Researcher: Which surface of the target does this nanobody cover? The target is the iron-sulfur cluster assembly protein CyaY from Sutterellaceae.

Target sequence: MTETEFIELAESTLQRIQSAVEAVDDDLDVDRQGNVLTIEFDDGFQIVINSQTPTQQLWLASVKGGHHYERNAGEWLDTCTRRSIFKDLSSLLTQKLGRAVELIA

Starting nanobody: DVQLQESGGGSVQAGGSLTLSCTASGLTSRIYNMGWYRQAPGKERELIATIFSPSMIYYKDSVQGRFIITRDNTGDNTKSTVTLQMNRLKPEDTAVYYCNTWDMITNKNTWGQGTRVTVSS

Folding the sequences together gives this model.
Amino acid sequence: MTETEFIELAESTLQRIQSAVEAVDDDLDVDRQGNVLTIEFDDGFQIVINSQTPTQQLWLASVKGGHHYERNAGEWLDTCTRRSIFKDLSSLLTQKLGRAVELIA
Amino acid sequence: DVQLQESGGGSVQAGGSLTLSCTASGLTSRIYNMGWYRQAPGKERELIATIFSPSMIYYKDSVQGRFIITRDNTGDNTKSTVTLQMNRLKPEDTAVYYCNTWDMITNKNTWGQGTRVTVSS
């Protein structure tokens, strides 16, 4: 994949994630600055999702750890678990909000 | 402001080992990455290794299995030290190695002054 193709896919994906998360709960503090998307919860816990051009990955990180996602067959899959970034985010939101969340991809 | 202090480096024969160290201070974010880039003469600066946590490490293919990056998670919250153990060094590893911090929230990079590594055949 070219760098231009990666940047376009990453930006599109970050926009889709932002829209999906904002639709779940308008009380979440969702902020987008260029290639960085930040989700902040009431207790101050933050999830950061951004793109990393040298590795052609999306990175999801918090103080508890993080995940690398690579583009594969139209999805962003965790390089270790092979779960999609949307599934991982849905699980995190479900845990933090105490109610079932499934992000619409 | 983030400040970086680099140490290590020097000259070694091929097959040898060197250890680079980098201490970052003045960190204000708790979500930041640290690592090394290198720049050989006449070439662009390239990312070689990063570490966010023990489970979130990146290595460039050309150094995978030879270089080991670790991060000291002891001490106060405003300082962090990373170490790059470089084993089985090759002449093509000759470069200036730059420590880097990347604040993942602000997308701000801070660079060290550079540490010269020379590997002779």
């Amino acid at each position: 994949m070219t760098e231009t193709e990666f940047i376009e896919l990453a930006e599109s994906t970050l926009q889709r994630i932002q829209s999906a998360v904002e639709a779940v709960d308008d009380d979440l503090d969702v902020d987008r600055q260029g290639n960085v998307l930040t989700i902040e919860f009431d207790d101050g816990f933050q999830i950061v999702i951004n793109s990393q051009t040298p590795t052609q990955q999306l990175w999801l990180a918090s103080v508890k750890g993080g995940h690398h996602y690579e583009r594969n067959a139209g999805e962003w899959l965790d390089t270790c678990t092979r779960r999609s970034i949307f599934k991982d985010l849905s699980s995190l939101l479900t845990q933090k909000l105490g109610r079932a969340v499934e992000l619409i991809a | 402001d983030v400040q970086l202090q680099e140490s290590g480096g020097g000259s070694v024969q091929a097959g040898g080992s060197l250890t680079l160290s980098c201490t970052a201070s003045g960190l204000t974010s708790r979500i930041y990455n640290m690592g090394w880039y290198r720049q050989a003469p006449g070439k662009e600066r390239e990312l070689i290794a990063t570490i966010f946590s023990p489970s979130m490490i990146y290595y460039k293919d050309s150094v995978q299995g030879r270089f080991i990056i670790t991060r000291d998670n002891t001490g106060d919250n405003t300082k962090s030290t990373v170490t790059l153990q470089m084993n089985r060094l090759k002449p093509e590893d000759t470069a200036v190695y730059y420590c880097n911090t990347w604040d993942m929230i602000t997308n701000k990079n801070t660079w060290g002054q550079g540490t010269r590594v020379t590997v002779s055949s």

Modeller: It covers a face made mostly of strands, including target V48, N50, Q52, W59, A61, S62 and G65 to H68, along with loop residues N35 and V63 and helical P54 and T55. Numbering is sequential along each chain, without an antibody scheme. The structures and all effects on binding are computed predictions, not measurements. Each mutant is compared with the reference, the best design so far.

Researcher: What happens with T50→S and F52→I in the binder's CDR2?

Modeller: T50 grazes target W59, and F52 rests on target A61, S62 and G65. The mutant ranks worse and has no reliable pose. An aromatic ring may cover those small residues better than a β-branched side chain, but either replacement could be responsible.

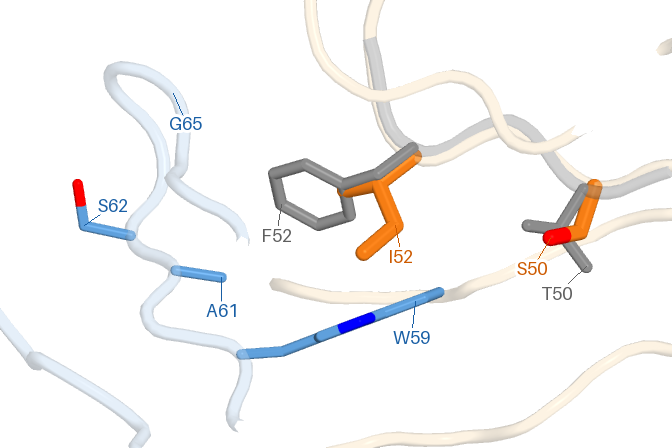
Binder F52→I and T50→S overlaid on the reference pose, with old side chains gray, new ones orange and target W59, A61, S62 and G65 blue. Throughout, dashed lines are the polar contacts of just the one model drawn; the description keeps to bonds found in a majority of the models.

Researcher: And R30→K with I31→A, in CDR1?

Modeller: R30 only brushes target V63, while I31 lies against target V48 and S62. The calculation disfavors the pair, leaving its placement uncertain. Alanine plausibly removes useful hydrophobic contact, though its effect is not separated from the lysine's.

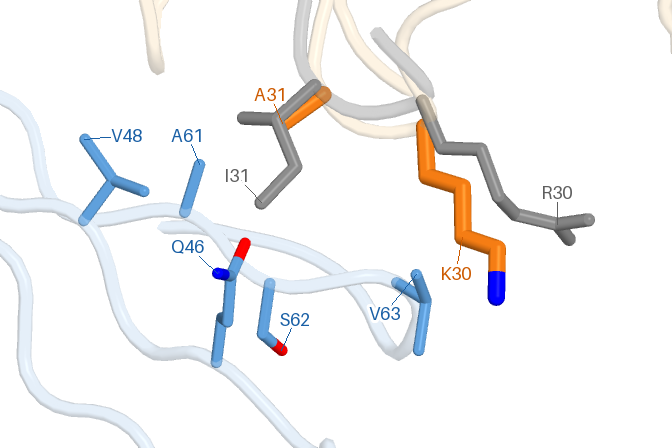
Binder I31→A and R30→K with target V48, S62 and V63.

Researcher: What about T50→Y and Y58→I in CDR2, plus I105→T in CDR3?

Modeller: Y58 sits on target T55. T50 just reaches target W59, and I105 skims target V36, T38, Q46 and V48. Predicted affinity decreases. Without a trustworthy pose, the contacts cannot say which replacement matters.

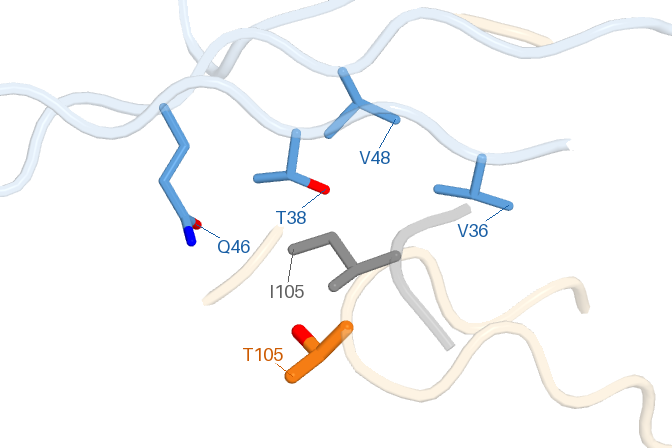
Binder I105→T overlaid on the reference pose, beside target V36, T38, Q46 and V48.

Researcher: How does M104→A fare alone?

Modeller: This CDR3 methionine lies across target V48, W59 and A61. The mutant is a poorer predicted binder, with no dependable pose. Alanine is probably too short to cover this hydrophobic patch on the strands.

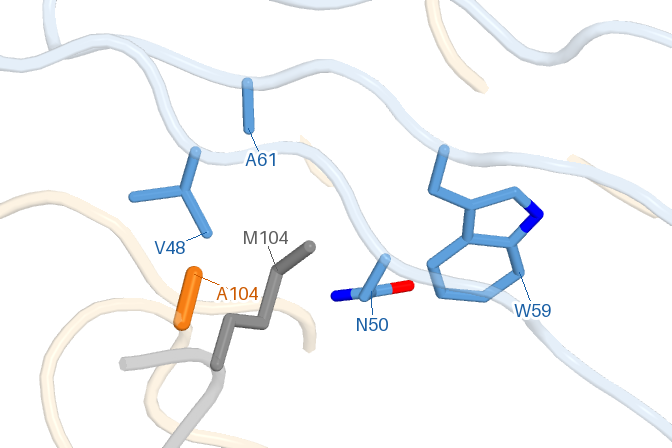
Binder M104→A with target V48, N50, W59 and A61.

Researcher: Suppose T50→R, F52→W and I105→L come together.

Modeller: F52 covers target A61, S62 and G65, whereas T50 and I105 make only glancing contact. The combination comes out behind in the prediction, and its position is unresolved. The larger arginine and tryptophan might crowd the target's strands, but no replacement is isolated.

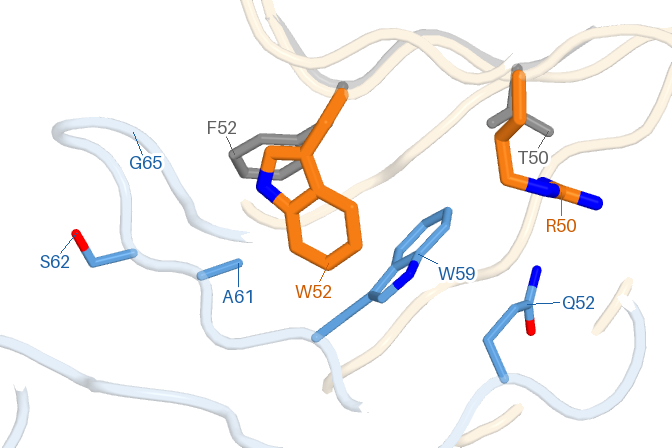
Binder F52→W and T50→R overlaid on the reference pose, near target Q52, W59, A61, S62 and G65.

Researcher: What does Y58→R do?

Modeller: It replaces the tyrosine resting on T55 in the target's helix. It ranks worse, and the arginine's contacts cannot be read with confidence. A flexible, charged chain is likely a poor substitute for the ring's flat packing surface.

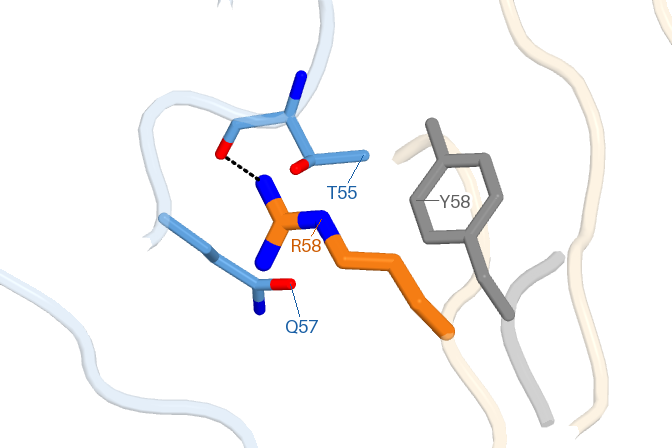
Binder Y58→R with target T55 and Q57.

Researcher: And I105→Y?

Modeller: I105 lightly touches target V36, T38, Q46 and V48. Tyrosine is disfavored by the calculation, and no clear pose emerges. The ring may be too bulky here, although such faint original contacts explain little.

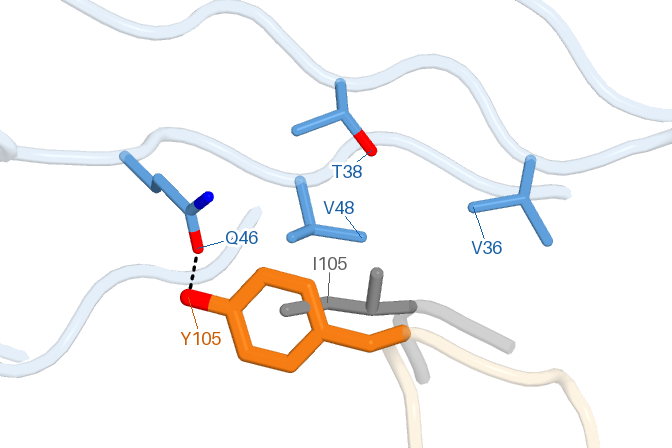
Binder I105→Y with target V36, T38, Q46 and V48.

Researcher: What is the prediction for W102→Q in CDR3?

Modeller: W102 presses against target N50, Q52 and W59. Predicted affinity increases, and this mutant becomes the reference. Q102 hydrogen-bonds to target Q52. Binder N33 now meets target W59, while binder N107 loses its packing against target V36. A smaller amide probably suits the target's polar side chains better than an indole does.

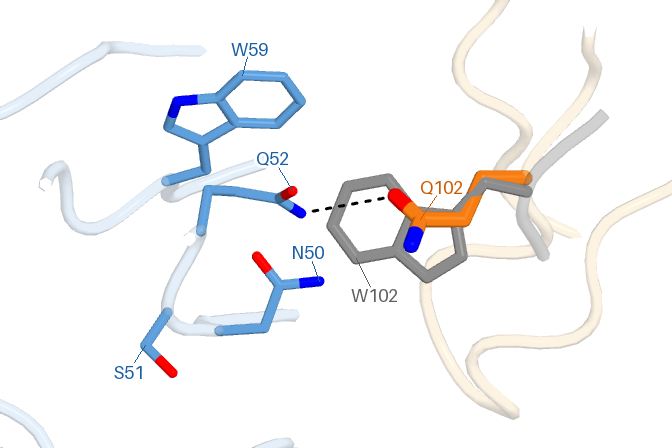
Binder W102→Q with target N50, Q52 and W59.

Researcher: With Q102 carried forward, what about M56→F in CDR2?

Modeller: M56 lies over target W59, G66, H67 and H68. The mutant ranks about the same, so the reference stays. F56 touches the same residues. Binder L47 and N107 gain packing against target P54 and V36 respectively, but binder F52 loses it against target A61. These shifts may cancel.

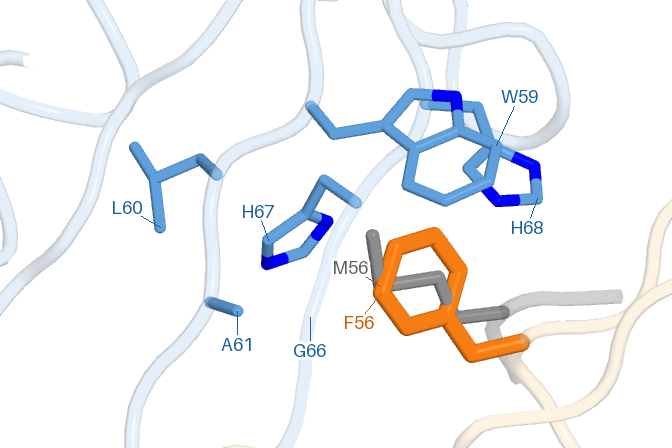
Binder M56→F with target W59, G66, H67 and H68.

Researcher: And M56→F together with Y58→I?

Modeller: M56 covers that same patch, and Y58 leans on target T55. This is a poorer predicted binder, without a settled pose. Since M56→F alone is neutral, losing the tyrosine is the likelier cause.

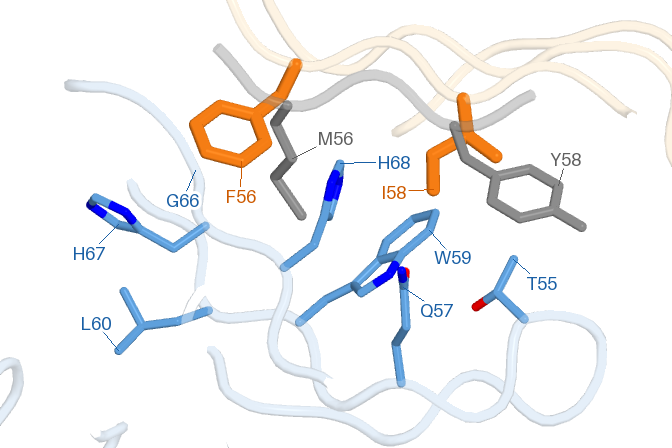
Binder M56→F and Y58→I with target T55, W59, G66 and H68.

Researcher: How about Y58→G?

Modeller: That removes the side chain contacting target T55. The mutant comes out behind in the prediction and cannot be placed reliably. Glycine offers almost no packing surface and may also loosen the binder's backbone.

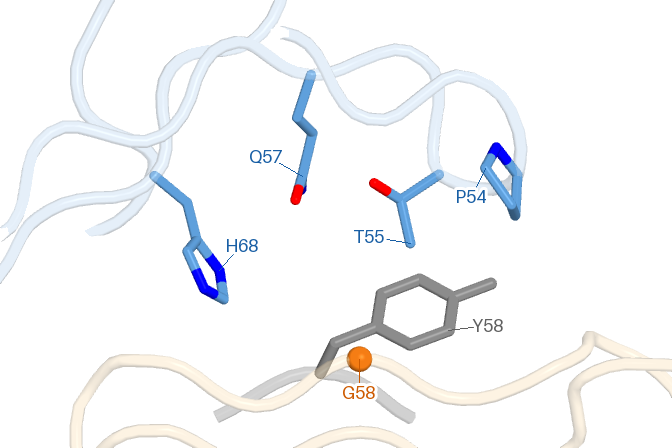
Binder Y58→G with target P54, T55, Q57 and H68.

Researcher: What follows from N33→I in CDR1?

Modeller: N33 rests against target W59. Predicted affinity is essentially unchanged, and the reference keeps asparagine. Isoleucine meets the same ring, which suggests that this contact does not depend on the amide.

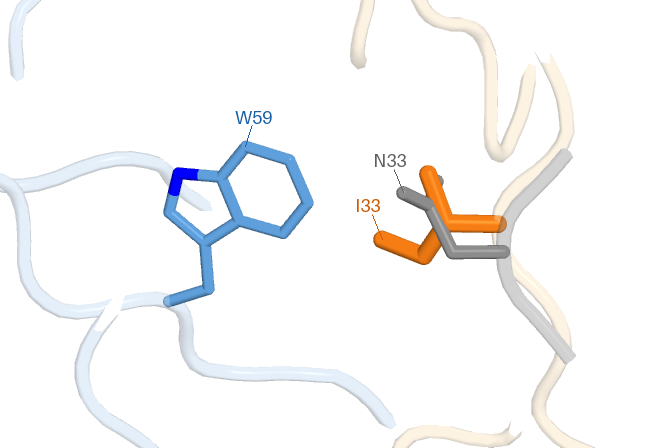
Binder N33→I with target W59.

Researcher: What if N33→M, Y58→S and M104→A are combined?

Modeller: N33 contacts target W59, and Y58 target T55. M104 lies on target W59 and A61, with a backbone hydrogen bond to target N50. The mutant ranks worse, and its pose is uncertain. M104→A is already unfavorable in the starting design, and losing the tyrosine may also contribute.

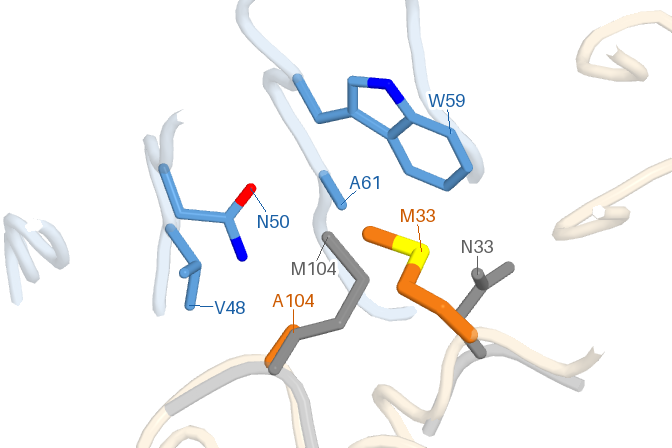
Binder M104→A and N33→M with target V48, N50, W59 and A61.

Researcher: And N33→D with F52→S?

Modeller: N33 sits against target W59, and F52 against target A61, S62 and G65. The calculation strongly disfavors this mutant and yields no credible pose. Burying a charge beside the tryptophan and shrinking a hydrophobic ring to serine could both be costly.

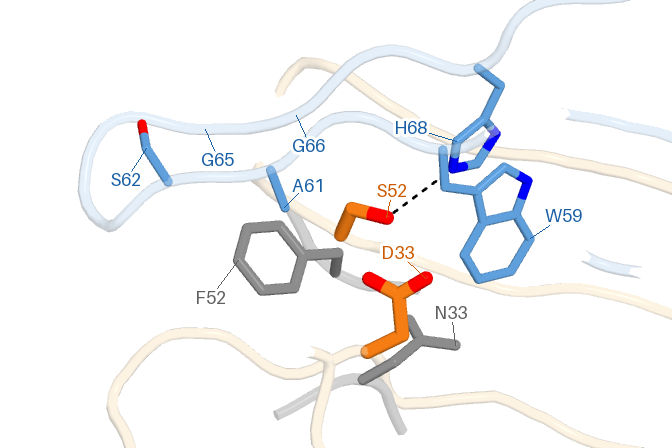
Binder F52→S and N33→D with target W59, A61, S62 and G65.

Researcher: How does Y58→K compare?

Modeller: The tyrosine's partner is still target T55. Predicted affinity decreases sharply, with no reliable contacts to inspect. Arginine, glycine and lysine each lose as single replacements, so the missing ring is a more likely common cause than charge alone.

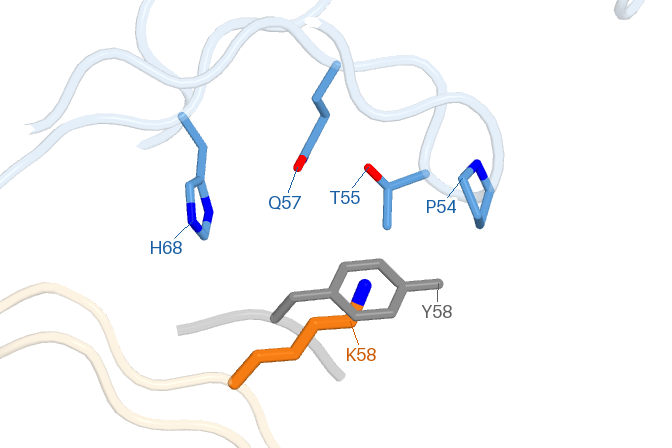
Binder Y58→K with target P54, T55, Q57 and H68.

Researcher: What about I31→M?

Modeller: I31 contacts target V48 and S62. The mutant comes out ahead in the prediction and becomes the reference. M31 keeps those partners and adds target A61 and V63. Binder L47 gains packing against target P54, while binder M104 loses it against target A61. The longer, flexible chain probably follows the strand toward the loop more easily than isoleucine can.

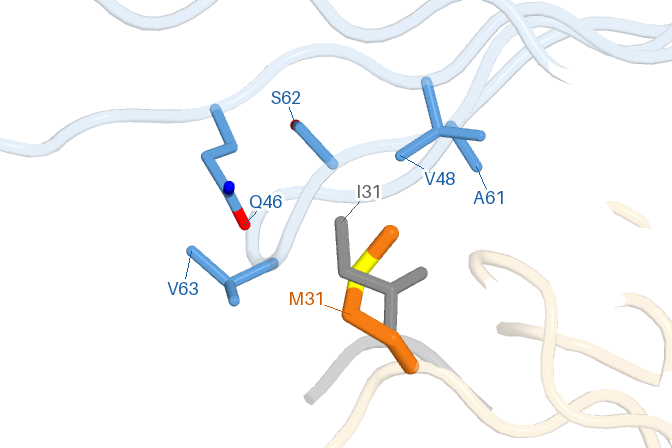
Binder I31→M with target V48, A61, S62 and V63.

Researcher: On top of M31 and Q102, what do S55→D in CDR2 and N107→D in CDR3 do?

Modeller: S55 grazes target G66, and N107 hydrogen-bonds to target N35. The pair is favored by the calculation, and both are carried forward. D55 only brushes target G65 and G66, and D107 skims target N35 and V36 without that hydrogen bond. These contacts do not explain the gain.

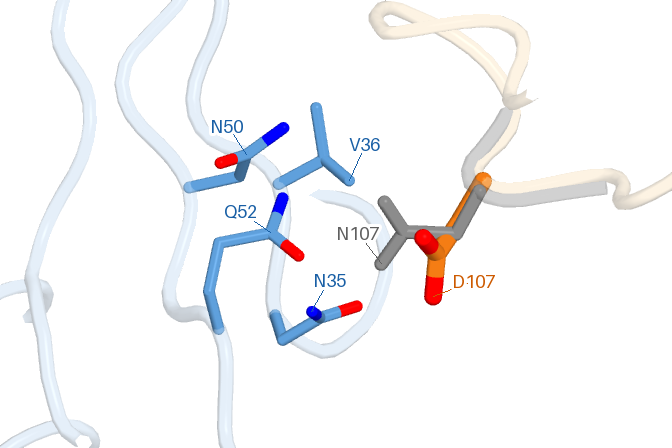
Binder N107→D with target N35, V36, N50 and Q52.

Researcher: And F52→L, S53→N and M56→F, all in CDR2?

Modeller: F52 covers target A61, S62 and G65, S53 just reaches target G65 and G66, and M56 lies on target W59, G66 and H68. This is a far better predicted binder and the new reference.

L52 only lightly touches target A61 and S62, but N53 hydrogen-bonds to the backbone of target S62 and V63. F56 spreads over target W59, A61 and G65 through H68. Binder R30 settles against target V63, binder Y37 meets target P54, and binder D55 forms a backbone-to-backbone hydrogen bond with target G66. Binder N33 loses its packing against target W59.

The smaller leucine may make room for F56 and let the loop approach the target's backbone. M56→F alone is neutral in an earlier reference, so cooperation is plausible, but no single replacement can take the credit.

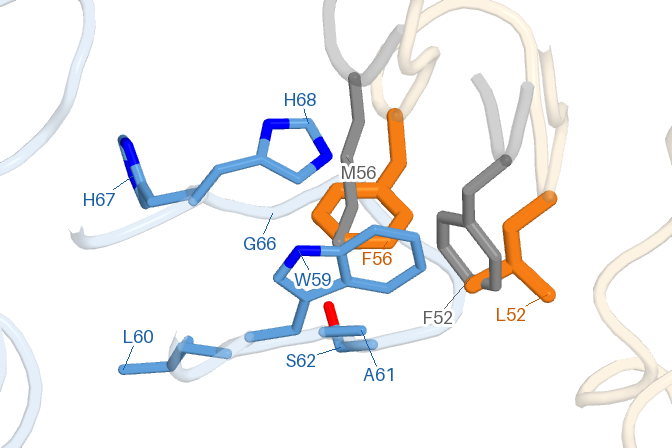
Binder M56→F and F52→L with target W59, A61, S62, G66, H67 and H68.

Researcher: What does L52→I do from there?

Modeller: L52 makes only faint contact with target A61 and S62. The mutant ranks far worse, so leucine stays. I52 grazes just target A61. Binder N53 loses its hydrogen bonds to the target backbone and binder R30 its packing against target V63, although binder N33 returns to target W59. Branching close to the backbone probably shifts the loop, so even a residue with little direct contact can matter by positioning its neighbors.

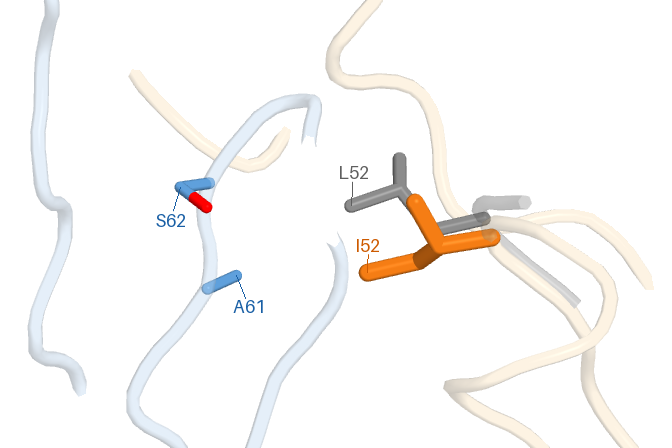
Binder L52→I with target A61 and S62.

Researcher: Which design is best overall?

Modeller: The one carrying I31→M, F52→L, S53→N, S55→D, M56→F, W102→Q and N107→D. It ranks far better than the start, and its interface is predicted with confidence.

Its sequence: DVQLQESGGGSVQAGGSLTLSCTASGLTSRMYNMGWYRQAPGKERELIATILNPDFIYYKDSVQGRFIITRDNTGDNTKSTVTLQMNRLKPEDTAVYYCNTQDMITDKNTWGQGTRVTVSS

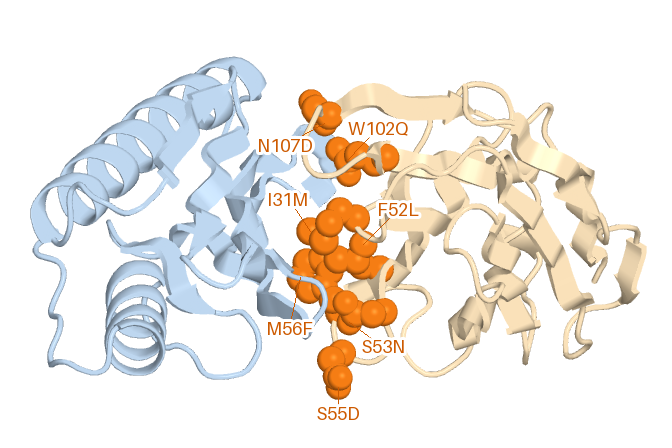
The whole final complex, with the target pale blue, the binder pale orange and side chains that differ from the start as orange spheres.

Researcher: So what does this target want from a binder?

Modeller: The predictions favor hydrophobic cover across the strands. Binder M31 spans target V48 and A61 to V63, binder F56 covers target W59 and the glycine-containing stretch, and binder M104 also rests on target W59. At the target's helix, framework Y37 and L47 meet P54. Binder Y58 bridges target T55, W59 and H68 in the best design, and every mutant lacking it ranks worse.

Around that packing, they favor well-placed hydrogen bonds: binder Q102 to target Q52, and binder N53 to the backbone of target S62 and V63. The best design also has backbone hydrogen bonds from binder D55 and M104 to target G66 and N50 respectively, and there binder D107 does hydrogen-bond to target N35. Binder L52, N53 and F56 are supported as a set, as are D55 and D107.

The predictions argue against glycine or a long positive side chain at binder position 58, alanine at 104, tyrosine at 105, tryptophan at 102 and isoleucine at 52. They favor side chains shaped to this surface, rather than bulk or hydrophobicity alone.